An antibody Fv against a Bacteroidota shikimate kinase

The target was shikimate kinase from Bacteroidota: MPAPKNIFLCGFMGCGKSTHGKKLASLLKYAFVDLDKYIQKRENKTVQFIFENEGEEEFRRLETFYLKEVIDPKKEQVIALGGGTVCFNNNIELIKKSGILVYIDMPATSLRDRLQRSRQKRPLLENIAAADLTAFIEGKLKERNPFYMQSHITVNGINLNHLQLQQLLLETGK

The starting antibody had these heavy and light variable domains: VH: EVQLVESGGGLVQPGGSLRLSCAASGFILSLRNMSWVRQAPGKGLEWVSLINAAGYTTYADSVKGRFIISRDNSKNTLYLQMNSLRAEDTAVYYCARFNILKGFGVWGQGTTVTVSS VL: DIQLTQSPSFLSASVGDRVTITCRASQGSSYEPAWYQQKPGKAPKLLIYGGEDLESGVPSRFSGSGSGTEFKLTISSLQPEDFATYYCQQQDSSLRTTFGQGTRLEIK

Folding the sequences together gives this model.
């Protein structure tokens, strides 16, 4: 049984969607797309710039537009979504009918550690003190869990076994 | 071979407690959605609870607040803690593996819980 | 919660007959239904998933159809081993699950 053609990765920022997505795509011999980087290339603007100068509503509009552009039911690809992509504009229903959605689960403390070490600017974290970061992540995860839990497959982002994920994809696909 | 084996059923008085176990083999339980489904004597199937790979849990309204689903990943075992038991909880309890696109493909043989004075 | 109502609740039929069991949902879901067979004293067995796809090892005389809120299980030519109780099942976006009340199929 071949794996499904479009595979989407979701999860909170810092969960490793791009890293795990590249490894999974290599294992499957699929193309890899990072949606945030795709948006940045097409707009010639960073996600941070869009948030700060055009606002979150405009970013979410662009996100939905480019999500629809990237989806191709005949193309074999792994698509790393943004941390909020599944939570807005009913994108989750489009994603679920277009392929297999995988949630990369990470504890809030692990996410905090990764985000504290990152040099990447993140609009949602801009004014959060380091001492408050874990509580902020916990709150956002609680807010987003109703969407992440709709995923077809959930995997642990700590020591993620890509062969096990491949097996789950084969069992879930037709 | 993929297998689920339930245990821990028995006779218990109303208001009592009982813990069911479900030992899984042939797959890693913590990577899957797992459920308890029950069937009262002569009646249909009733979904009881689910736990997903992230530890998210949900419950049927009839058991919410009284039953707790959990797992021990080191033992590859699913549990159902049943508290404040009532006569209407009398049933065969099945452990089942759930795939969101394919349904309940793997079932145990069930363990019987009888709640009676 | 989604409520599933099966019709008929009871069906008497002969070997070789074509039978259809209907499952109606109180509301739509983004997930397609599944169908199960259960014999007395045994665990349920998955027959159909995704509305119309046969589980491995299930005979081709079983088929699923329907969309929206009405789904059907059809057995094209009953065999002696098909006399059992049949359940439909569906879940919502919060992974809460509902089974139909069941359809008992007996030999005439």
């Amino acid at each position: 049984m071949p794996a499904p053609k479009n595979i989407f990765l979701c999860g909170f920022m810092g969960c490793g969607k791009s890293t795990h997505g590249k490894k999974l795509a290599s294992l499957l011999k699929y193309a890899f797309v990072d949606l945030d980087k795709y948006i940045q290339k097409r707009e010639n603007k960073t996600v941070q710039f869009i948030f700060e100068n055009e606002g979150e509503e405009e970013f979410r509009r662009l996100e939905t537009f480019y999500l629809k552009e990237v989806i191709d039911p005949k193309k074999e690809q792994v698509i790393a979504l943004g941390g909020g992509t599944v939570c807005f504009n009913n994108n989750i229903e489009l994603i679920k009918k277009s392929g297999i959605l995988v949630y990369i689960d990470m504890p809030a403390t692990s996410l905090r550690d990764r985000l504290q070490r990152s040099r990447q600017k993140r609009p949602l974290l801009e004014n959060i003190a380091a001492a408050d970061l874990t509580a902020f992540i916990e709150g956002k995860l609680k807010e987003r869990n109703p969407f992440y839990m709709q995923s077809h497959i959930t995997v642990n982002g700590i020591n993620l076994n890509h062969l096990q994920l491949q097996q789950l994809l084969l069992e879930t696909g037709k | 071979e993929v297998q689920l084996v339930e245990s821990g059923g028995g006779l218990v008085q109303p208001g009592g407690s009982l813990r069911l176990s479900c030992a899984a083999s042939g797959f890693i339980l913590s990577l899957r959605n797992m459920s308890w489904v029950r069937q009262a004597p002569g009646k249909g199937l009733e979904w009881v609870s689910l736990i997903n790979a992230a530890g998210y849990t949900t419950y049927a309204d009839s058991v919410k607040g009284r039953f707790i689903i959990s797992r021990d990943n080191s033992k590859n075992t699913l549990y159902l803690q049943m508290n404040s038991l009532r006569a209407e909880d009398t049933a065969v309890y099945y452990c089942a593996r759930f795939n969101i696109l394919k349904g309940f493909g793997v079932w145990g043989q069930g363990t019987t819980v009888t709640v009676s004075s | 919660d989604i409520q599933l109502t099966q019709s008929p609740s009871f069906l008497s039929a002969s070997v070789g007959d074509r039978v259809t069991i209907t499952c109606r949902a109180s509301q739509g879901s983004s997930y397609e239904p599944a169908w199960y067979q259960q014999k007395p004293g045994k665990a349920p067995k998955l027959l159909i998933y995704g509305g119309e796809d046969l589980e491995s090892g299930v005979p081709s005389r079983f088929s699923g159809s329907g969309s929206g809120t009405e789904f059907k299980l059809t057995i094209s030519s009953l065999q002696p081993e098909d006399f059992a109780t049949y359940y439909c099942q569906q879940q919502d976006s919060s992974l809460r699950t509902t089974f139909g009340q069941g359809t008992r199929l007996e030999i005439k």

The site comprised helical target residues such as K96, M149, Q150, Q164, L168, E171 and T172, together with D105 and T154 on strands and H152 in a loop. Residues are numbered sequentially along each chain, without an antibody numbering scheme, and antibody residues are marked heavy or light. All structures and effects on binding described here were inferred by computation, and none was observed experimentally.

At the start, CDR-H1 lay against target Q164, L168 and E171, and CDR-H2 against D105, M149 and T154. CDR-H3 met H152 and the stretch from E171 to G173, while the light chain reached K96 and Q150. Each design was compared with its parent, the best design up to that point.

Heavy N99Q, in CDR-H3, scored far below the parent. The asparagine had formed a hydrogen bond with target T172, whereas the glutamine design could not be placed reliably on the target. Glutamine carries the same amide one carbon farther out, so the bond probably depended on the shorter reach.

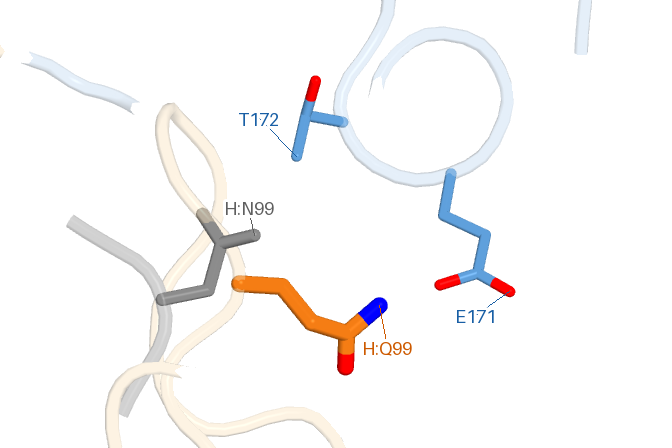
Heavy N99Q beside target E171 and T172, with the old side chain gray, the new one orange and target residues blue. These views use one predicted model apiece and draw its polar contacts as dashes; only those that persist from model to model count as bonds in the text.

Heavy L101F also fell far below the parent. In CDR-H3, the leucine had rested against target H152 and T172, but phenylalanine gave no dependable model of the complex. Both side chains are hydrophobic, which suggests that the size or flatness of the ring was the difficulty.

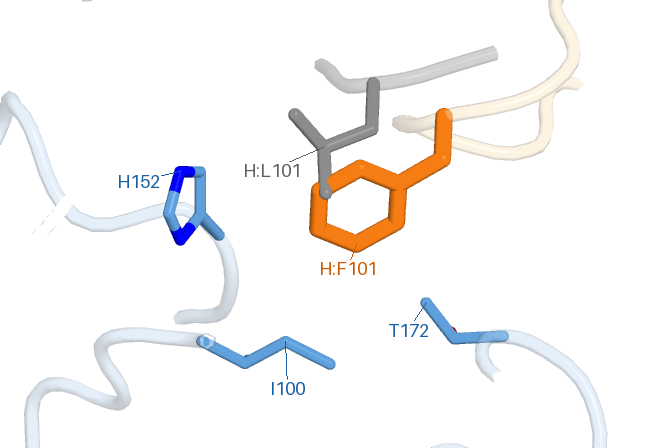
Heavy L101F with target I100, H152 and T172.

With heavy N52V, in CDR-H2, the design scored far lower, and its position on the target became uncertain. The asparagine had only grazed target M149 and T154, too little to explain the loss. Its amide may have helped shape the loop in a way valine could not.

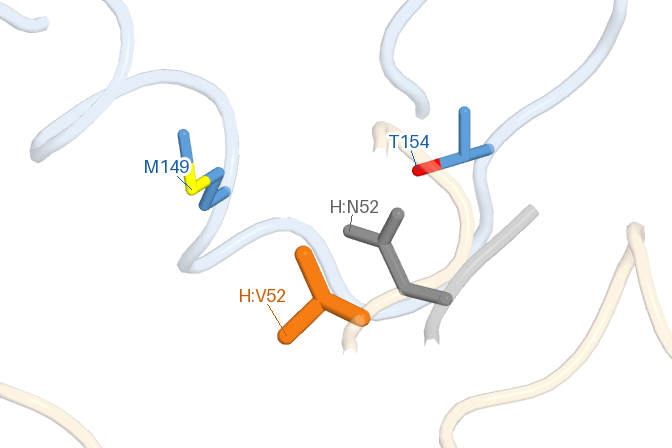
Heavy N52V near target M149 and T154.

Light Y31L put the design far below the parent. This CDR-L1 tyrosine had made hydrogen bonds to target K96 and the backbone of Q150. A leucine side chain can make neither, which may be why no convincing complex emerged.

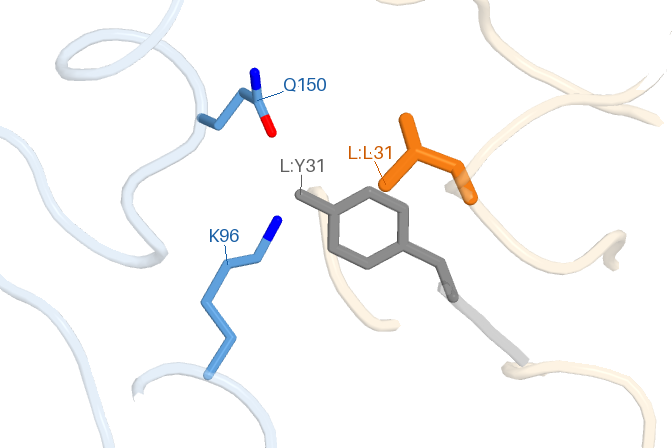
Light Y31L with target K96 and Q150.

Next door, light S30T scored far below the parent too. Serine had bonded to target K96, while threonine bonded to E93 instead. The added methyl group may have redirected the hydroxyl, and the new partner apparently did not make up for the old one.

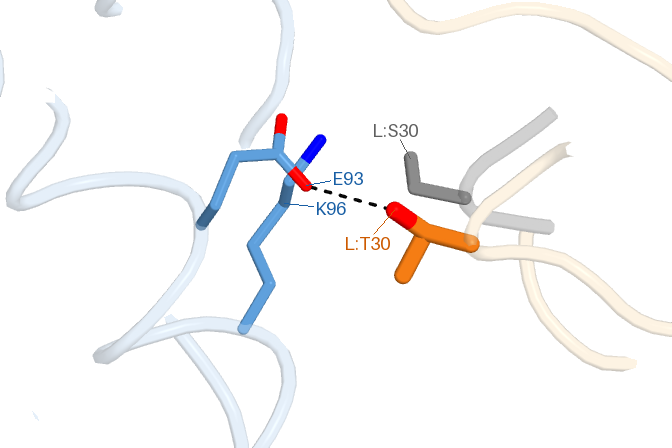
Light S30T with target E93 and K96.

Heavy L101I scored above the parent and was carried forward. Isoleucine lay against target H152 and T172 just as leucine had, so the contacts alone did not explain the gain. Moving the branch closer to the backbone may have improved the fit without adding the bulk of phenylalanine.

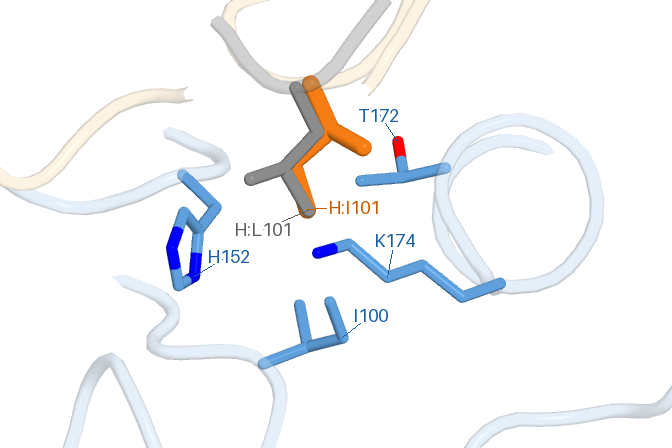
Heavy L101I among target I100, H152, T172 and K174.

Heavy A54N, in CDR-H2, came out far below the new parent. The alanine methyl had sat against target D105. Asparagine could in principle bond to an aspartate, but the design had no reliable placement, perhaps because there was no room for an amide.

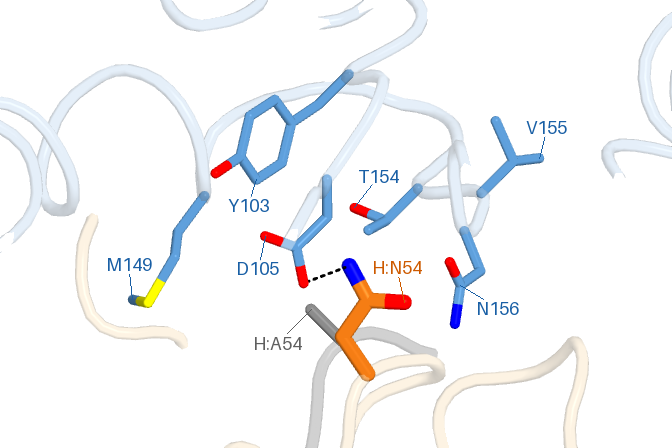
Heavy A54N with target Y103, D105, M149 and T154 to N156.

For light Y31W, the score was again far below the parent's. Tryptophan lay against target K96, Q150 and H152, and heavy I28 gained a contact with Q164, but both of the tyrosine's hydrogen bonds disappeared. Together with the leucine result, this suggested that the position needed a well-placed hydroxyl more than hydrophobic surface.

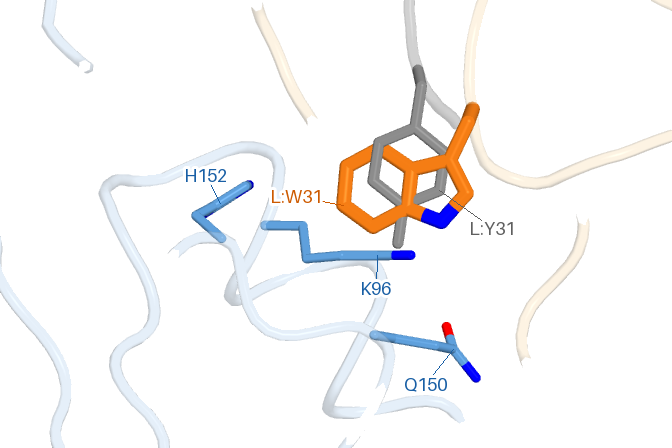
Light Y31W with target K96, Q150 and H152.

Light L95V, in CDR-L3, scored below the parent. Both side chains merely brushed target M149, but contacts shifted elsewhere. Light S94 gained a hydrogen bond to the M149 backbone and took over the Q150 contact from light S93. Heavy I28 reached target Q164, while heavy A53 lost T154. The shorter side chain may have let the antibody settle differently, and the added contacts brought no net benefit.

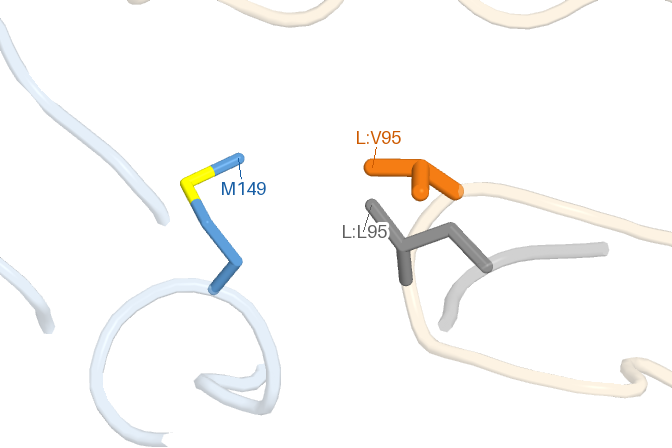
Light L95V beside target M149.

A design combining heavy N52G, heavy A53L and light Y49H scored far below the parent. In CDR-H2, heavy A53 had lain against target T154, which heavy N52 only skimmed, and light Y49 in the framework had marginal contact with target M1. No trustworthy complex was obtained. Crowding by leucine or loosening of the loop by glycine was plausible, but the effects could not be separated.

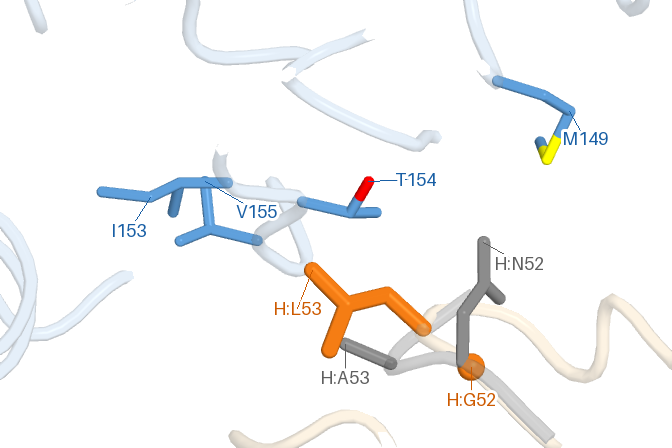
Heavy A53L and N52G laid onto the parent's pose, with target M149, I153, T154 and V155.

Heavy A54Y left the design far below the parent. A large ring replaced the methyl that had met target D105, and the antibody could no longer be positioned with confidence. With asparagine also disfavored, limited space was the simplest inference.

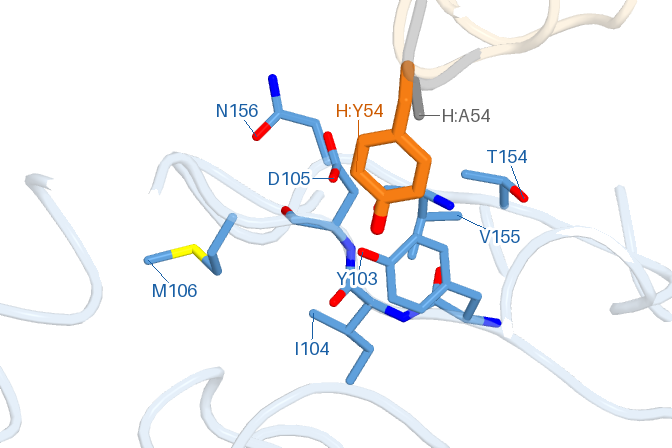
Heavy A54Y laid onto the parent's pose, with target Y103 to M106 and T154 to N156.

Heavy R32Y, in CDR-H1, scored above the parent and took its place. Arginine had touched target L168 and formed a salt bridge with E171. Tyrosine lay against both and made a hydrogen bond to E171. Elsewhere, heavy K102 regained a bond to the target G173 backbone, and light S30 added one to E93. A rigid ring with a polar tip may have suited this partly hydrophobic helix face better than a flexible, charged chain.

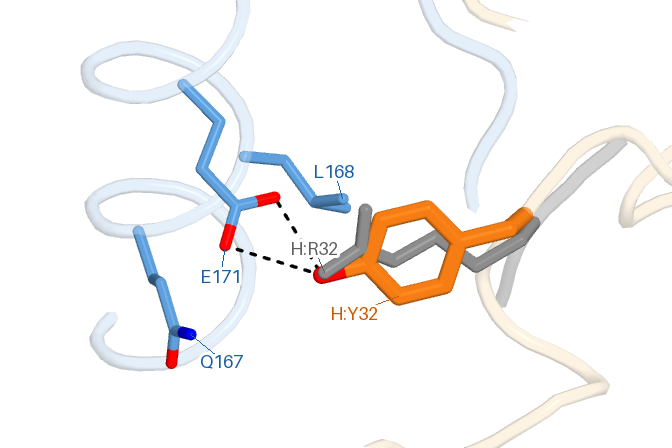
Heavy R32Y with target Q167, L168 and E171.

Together, heavy I101V, light G50I and light S93L scored far below that parent. Valine kept the contacts with target H152 and T172, and leucine kept the one with Q150. In CDR-L2, isoleucine just reached target K174, where glycine had made no consistent contact. Two hydrogen bonds were lost elsewhere, from heavy K102 to the target G173 backbone and from light S30 to K96. These losses may have contributed, but no single substitution could be blamed.

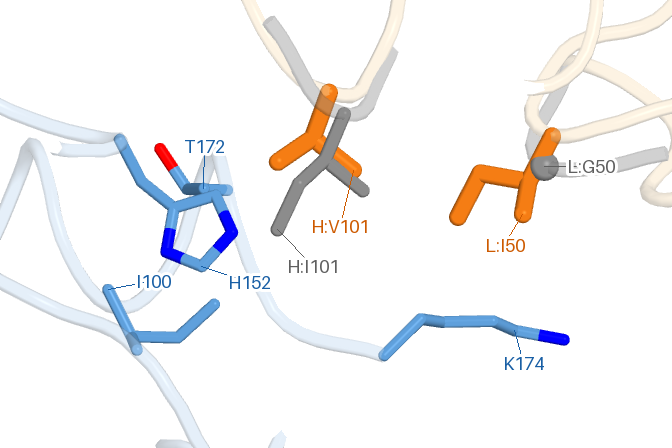
Heavy I101V and light G50I with target I100, H152, T172 and K174.

The combination of heavy K102R, light D53G and light S93N scored above the parent and was kept. In CDR-H3, arginine rested on target T172, giving up the lysine's bonds to the backbone of E171 and G173. Glycine in CDR-L2 removed the aspartate's packing and salt bridge with target K174. In CDR-L3, asparagine retained the serine's contact with target Q150 and added a hydrogen bond to K96. That bond was a plausible source of the gain, although none of the three substitutions was tested alone.

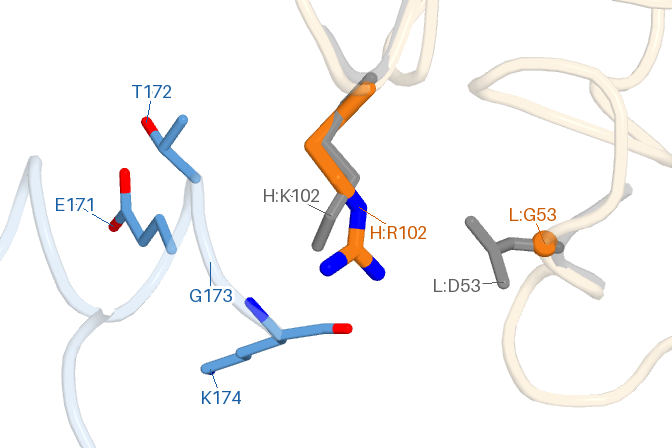
Heavy K102R and light D53G with target E171, T172, G173 and K174.

This design was the best overall, scoring far above the start with a confidently predicted interface. It carried heavy R32Y, L101I and K102R, and light D53G and S93N: VH: EVQLVESGGGLVQPGGSLRLSCAASGFILSLYNMSWVRQAPGKGLEWVSLINAAGYTTYADSVKGRFIISRDNSKNTLYLQMNSLRAEDTAVYYCARFNIIRGFGVWGQGTTVTVSS VL: DIQLTQSPSFLSASVGDRVTITCRASQGSSYEPAWYQQKPGKAPKLLIYGGEGLESGVPSRFSGSGSGTEFKLTISSLQPEDFATYYCQQQDNSLRTTFGQGTRLEIK

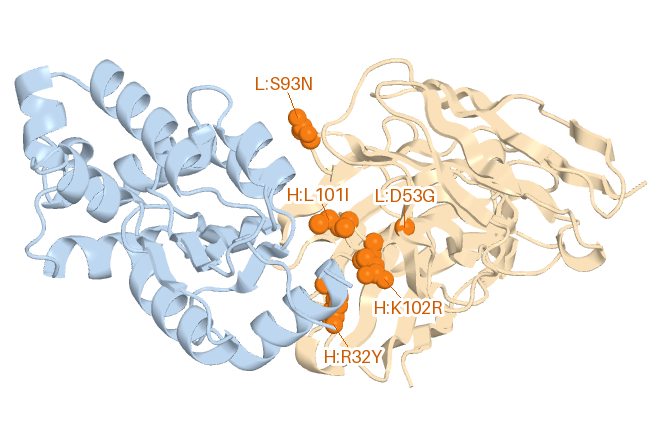
The final complex, with the target pale blue, the antibody pale orange and side chains that differ from the start as orange spheres.

The predictions favored a binder that surrounded target K96 with hydrogen-bonding side chains: serine at light 30, tyrosine at light 31, which also bonded to the Q150 backbone, and possibly asparagine at light 93. At target H152 and T172, they favored isoleucine at heavy 101 beside heavy I100, with the short amide of heavy N99 bonding to T172. Tyrosine at heavy 32 suited target L168 and E171. Against the target strands, the best design kept alanines at heavy 53 and 54, flanked by heavy N52 and by heavy Y56 on target M149.

The changes to avoid, on these predictions, were larger side chains at heavy 54 and 99, phenylalanine at heavy 101, and loss of the tyrosine at light 31. Even modest substitutions at heavy 52, light 30 and light 95 were costly. Salt bridges to target E171 and K174 proved dispensable in the models, where close fit and well-placed hydrogen bonds appeared to matter more for predicted binding.